A tryptophan, with an arginine one helical turn away, was the most distinctive residue at this site on a reverse transcriptase zinc-binding domain-containing protein from Solanoideae. The binder was a helical miniprotein of 66 residues. All structures and binding outcomes here were computed, and none was measured.

Target: MISNTARPKAVFIMWLQLQLQDKLLTKDRLLKWESKVEPQCMLCQNEDETRDHLFVKCAYTRRLWVGLATWMQMSYDIGGNWQHHLAWVLKNAKEKTIRAQIFKIVYAEAVYALWIERNQRVFEQRTNGVDRIIRTIAFICNVRASSKTSPLVQSWLV

Starting binder: DEIEEAIDKFIELLERFEDALEKNDVDKAEKILKKMKEYAKKLGYRILVFLADFMFAFFIVFYKDD

Predicted starting complex, target first:
Amino acid sequence: MISNTARPKAVFIMWLQLQLQDKLLTKDRLLKWESKVEPQCMLCQNEDETRDHLFVKCAYTRRLWVGLATWMQMSYDIGGNWQHHLAWVLKNAKEKTIRAQIFKIVYAEAVYALWIERNQRVFEQRTNGVDRIIRTIAFICNVRASSKTSPLVQSWLV
Amino acid sequence: DEIEEAIDKFIELLERFEDALEKNDVDKAEKILKKMKEYAKKLGYRILVFLADFMFAFFIVFYKDD
């Protein structure tokens, strides 16, 4: 890593390597967990756990996306479905701007945090509120900011 | 036993997915990811289905954002 800004692909590869080596994917942990699909969503405890629910329709997850979008001074369509979520992601990630670079980092950190939070609730029966996750991501972005991204990140309020 | 071997197979697919991404073989990586999703559904392990969905979100952002 030559730049202060982590490459988006490098962040994803590191995430994969952590999953392969991390206790989250150890066979002992997986054998201990509920093995069948279709349980209630552990983030909101109101609806079944589906892709659309986890990423878009869950009240917890909606608060996460809205909070992060607000922090980055972007809009987010709360009423959207999975296709609206993907369109929002592609729109904000596609540009060759400093904002899009930051967006990719934030999105990766958010997806990772959502994964960890869901598993922590299932596996360790511990919970974190959305606001704590948002503040942690904002802190990580400020600590990792390069000279080109730092002025923009520091101008955002959490 | 059978459950343990099924988890080993899923981890093998995950390793192959990582390798395809490191080689920037996006088409192969996408095929492997679809296989992982199908295999997770067949096995009925919600943690594996969830992992595959999250990996797809990452993949879209970092490899399919053209």

Each mutant was made from the baseline, meaning the best design up to that point. All mutations were in the binder, which initially had no reliable placement on the target.

E15N/G44I weakened predicted binding. It removed a charge from helix 1 and put a branched side chain in place of a flexible loop glycine. Neither design docked convincingly, so contacts could not explain the result.

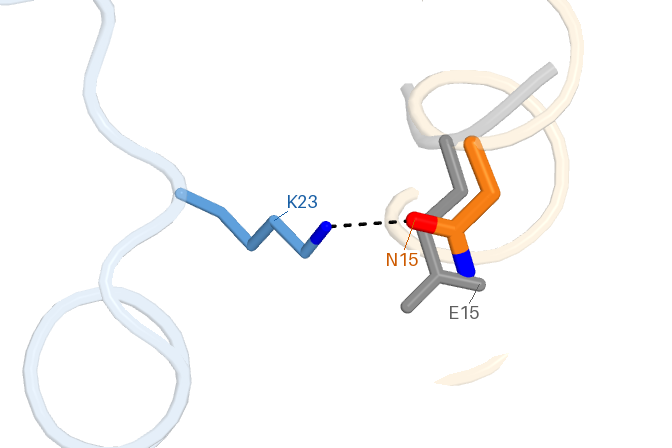
E15N near target K23, with the old binder laid onto the new pose; the old side chain is gray, the new one orange and the target's residues blue. The close-ups each come from a single predicted structure, whose polar contacts are dashed; only those that persist from model to model count as bonds in the text.

Predicted affinity fell with E18M/F54V. A helix 1 acid became hydrophobic and helix 3 lost an aromatic ring, but there was still no trustworthy interface to interpret.

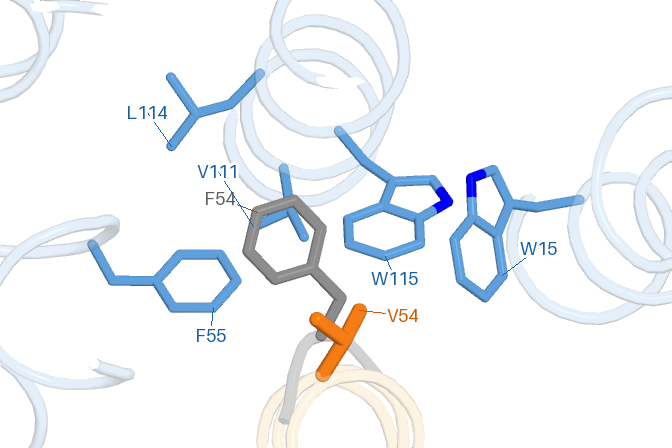
F54V with target W15, F55, V111 and W115.

R46P left predicted binding about the same. The proline, at the start of helix 3, only grazed target K36, and it was not kept.

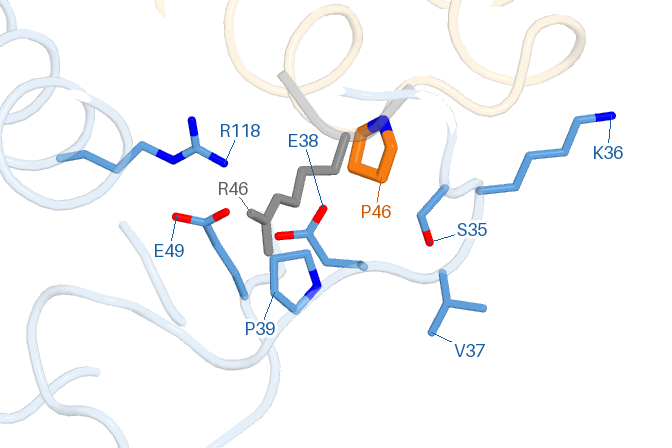
R46P with target K36, E49 and R118.

I47Q was predicted to be harmless, but no improvement. The helix 3 glutamine lay against target W33 and hydrogen-bonded to target R118, suggesting that a polar group could fit here. The starting design remained the baseline.

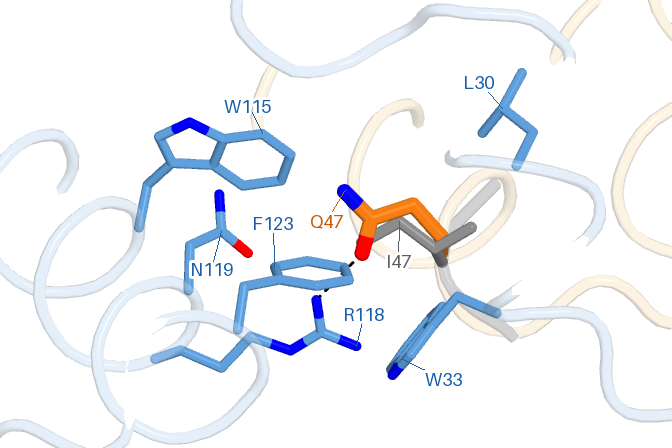
I47Q with target W33, W115 and R118.

Y45K/Y63H was predicted to be harmful. It replaced tyrosines in the loop before helix 3 and at that helix's far end. With both placements uncertain, the cause stayed unclear.

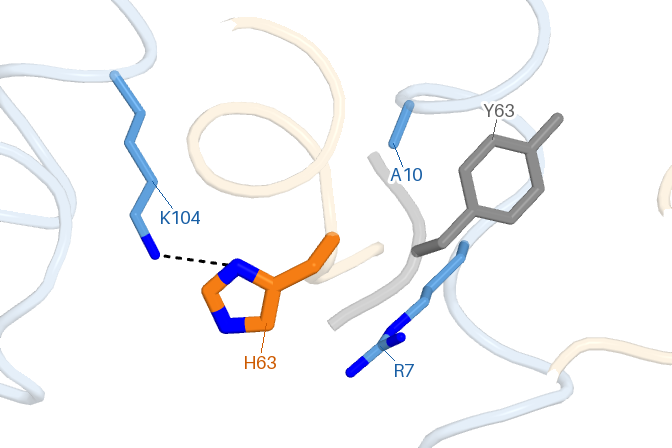
Y63H near target R7, A10 and K104, with the old binder laid onto the new pose.

With D65S, predicted affinity rose. The binder now had a credible pose, with the serine in its tail resting on target A93. Removing one of two adjacent acids may have made the tail easier to settle against a nonpolar side chain. This mutant became the baseline.

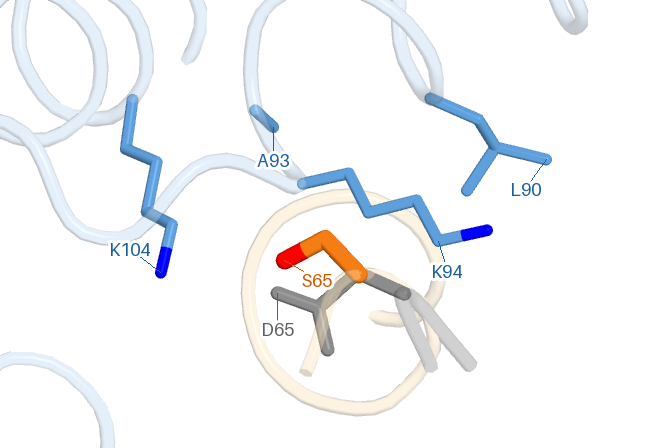
D65S with target L90, A93, K94 and K104.

E22D/R46F gave weaker predicted binding. Binder E22 had only brushed target I13, whereas R46 had formed a salt bridge with target E49 and hydrogen bonds to the backbone of target P39 and E49. Phenylalanine can do neither, and the mutant lost its reliable pose. Still, R46P had been neutral in the starting design, and E22D could have contributed.

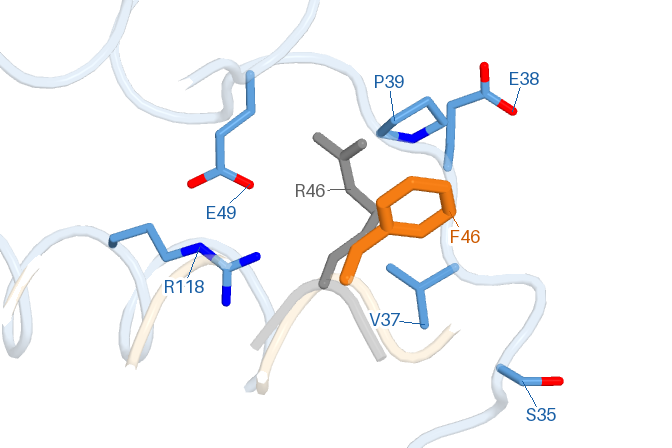
R46F with target P39, E49 and R118.

A57L strengthened predicted binding and was carried forward. The alanine, midway along helix 3, had touched target F55, Y107 and V111. Leucine kept F55 and V111 and reached W82 instead of Y107, probably filling hydrophobic space that a methyl group left open. Helix 1 also gained contact with target L25, while binder D8 lost its salt bridge to target K27.

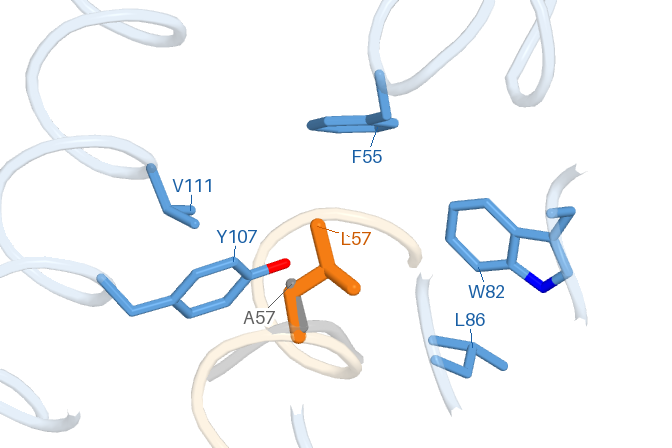
A57L with target F55, W82, Y107 and V111.

Y45F/L51I lowered predicted affinity. Without its hydroxyl, binder residue 45 kept target L31 and E34 but lost L30. In helix 3, leucine 51 had touched both target W15 and W115, while isoleucine, which branches closer to the backbone, met only W115. Either loss might have mattered, conservative as the mutations looked.

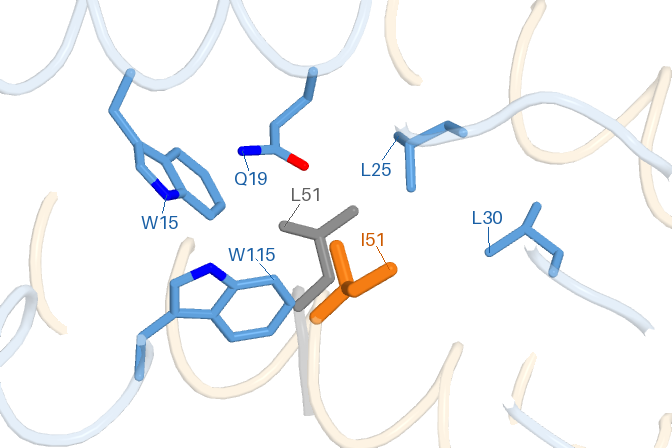
L51I with target W15, L25 and W115.

Predicted binding was far weaker for L14A/M55E. Binder L14 had leaned on target L20, and binder M55 on target W15 and L16. The mutant could no longer be placed reliably. Trimming one hydrophobic side chain and charging another probably suited this greasy patch poorly, though their effects were not separated.

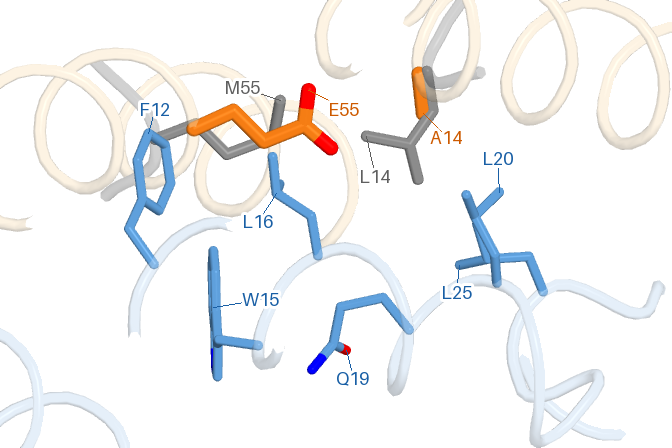
L14A/M55E laid onto the earlier design's pose, with target W15, L16 and L20.

F17W/Y45K reduced predicted affinity. Tryptophan in helix 1 met target F12 and L16, just as phenylalanine had. Lysine 45 retained target E34 but gave up L30 and L31. That hinted that the loop benefited more from a ring against those leucines than from a charge near the acid, although the bulkier tryptophan could also have cost something.

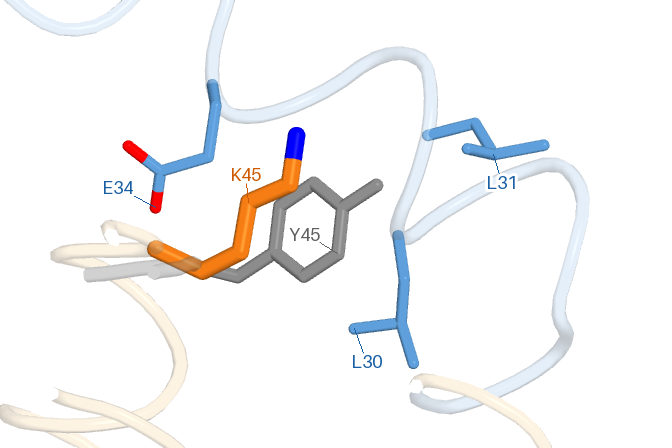
Y45K with target L30, L31 and E34.

R46E/D53R was predicted to be very harmful. Binder R46 had hydrogen-bonded to the target loop at E34 and E38, and binder D53 had lain against target R51 and F55. No dependable pose survived the two charge reversals. Repulsion was a plausible cause, since the old pose would put the new glutamate near target E38 and E49, and the new arginine beside target R51.

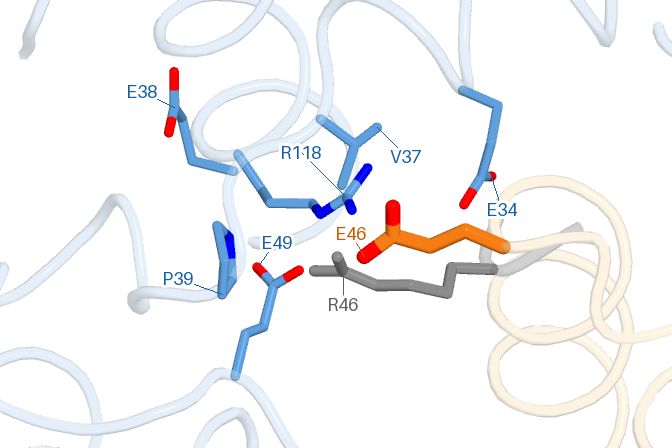
R46E laid onto the earlier design's pose, with target E34, E38 and E49.

Predicted binding grew stronger with F50L/K64R, and both mutations joined the baseline. Leucine 50 in helix 3 preserved the ring's contacts with target E49 and L54 but no longer touched R118. Tail residue 64 just skimmed target L90 as either lysine or arginine. The smaller leucine may have relieved crowding, but the contacts offered no clear explanation.

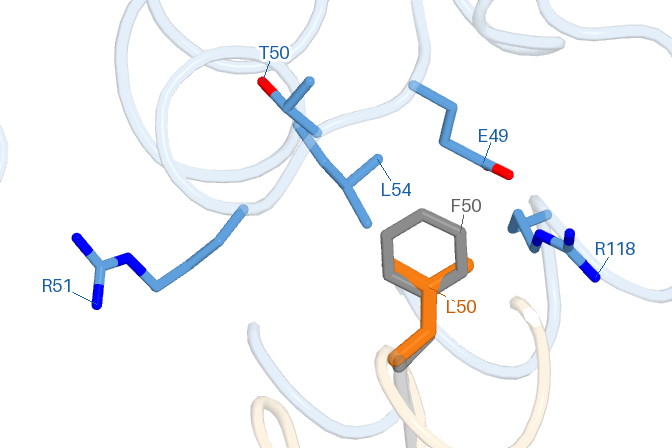
F50L with target E49, L54 and R118.

I47T/Y63F was predicted to be helpful and was kept. Threonine held on to isoleucine's partners, target W33 and W115, added F123 and hydrogen-bonded to R118. Its methyl and hydroxyl seemed suited to this partly aromatic, partly polar spot. Phenylalanine 63 kept target K9 and F12 and added I13. Either mutation could have driven the gain, and glutamine's earlier bond to R118 had not been enough to help.

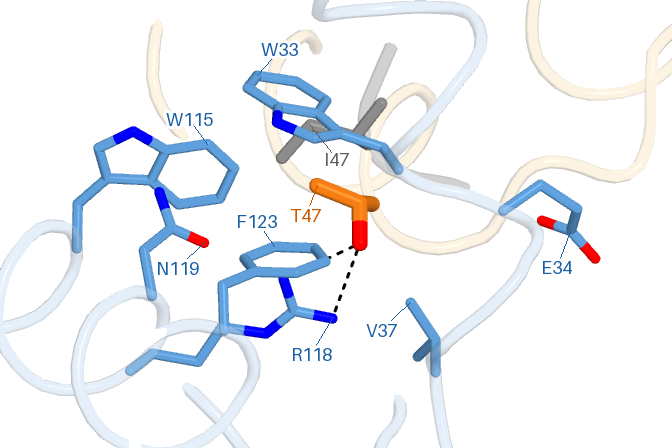
I47T with target W33, W115, R118 and F123.

With T47Y/F58Y, predicted affinity dropped. Tyrosine 47 reached target L30 but lost W33 and the hydrogen bond to R118. Farther along helix 3, tyrosine 58 kept target F12 and A108 but lost V111. The first ring may have been too bulky, or the hydroxyl on the second unwelcome among nonpolar neighbours.

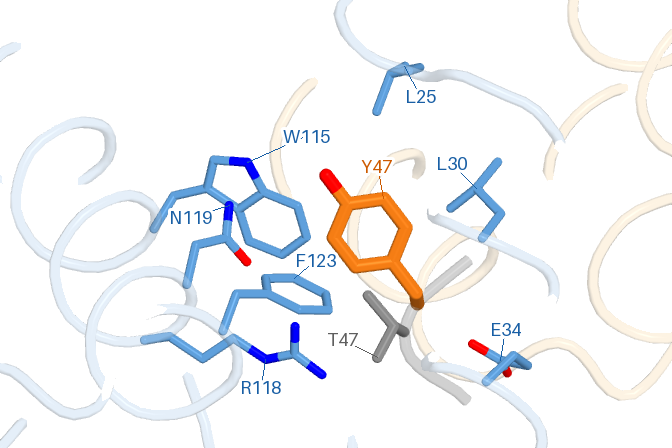
T47Y with target L30, W115, R118 and F123.

F54A/F58V raised predicted affinity and became the baseline. Binder F54 had touched target W15, V111, Y112 and W115, whereas alanine met only target F55. Valine 58 retained target F12, A108 and V111 and picked up Y112. Nearby, binder L57 gained target Y107, and binder V61 gained target F103. Removing both rings may have let helix 3 seat more snugly. Shrinking residue 54 had not helped in E18M/F54V, so any benefit probably depended on context.

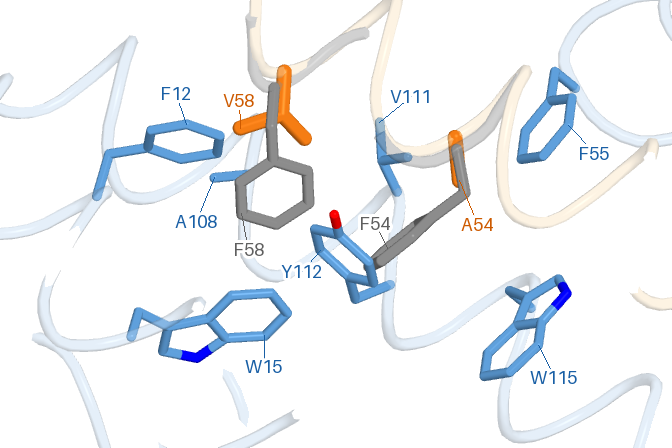
F54A/F58V with target F12, F55, A108, V111 and Y112.

That mutant was the best design overall, carrying I47T/F50L/F54A/A57L/F58V/Y63F/K64R/D65S. Its predicted binding was far stronger than the starting design's, and its interface was modelled with confidence.

Final binder: DEIEEAIDKFIELLERFEDALEKNDVDKAEKILKKMKEYAKKLGYRTLVLLADAMFLVFIVFFRSD

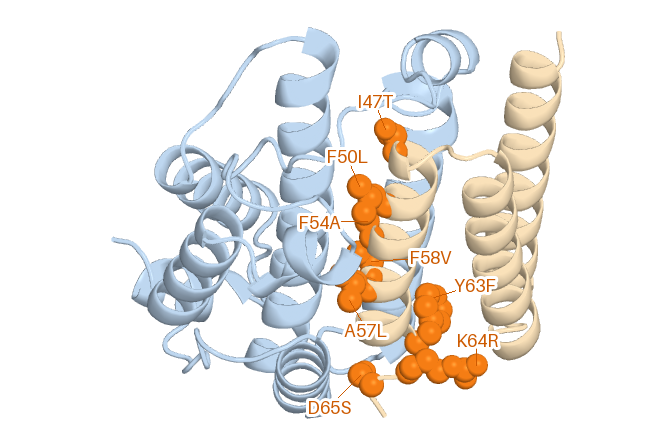
The whole final complex, with the target pale blue, the binder pale orange and side chains that differ from the start as orange spheres.

The predictions favored a binder that laid helix 3 along the target's aromatic surface using small or medium hydrophobic side chains. Leucine at binder position 57, against target F55, W82 and V111, had the clearest individual support in that helix. Around it, binder L50, L51, A54, V58 and V61 carried the packing, with F62 and F63 on target F12. Helix 1 added a second hydrophobic strip through L14, F17 and L21.

At the edges, the predictions favored matched polar groups: a compact threonine at 47 by target W115 and R118, arginine at 46 facing the acidic loop, and serine rather than aspartate at 65. Tyrosine at 45 was never improved upon. The changes to avoid, all inferred from paired mutations, were reversing the charges at 46 and 53, charging 55 while trimming 14, swapping leucine 51 for isoleucine, and putting tyrosines at 47 and 58.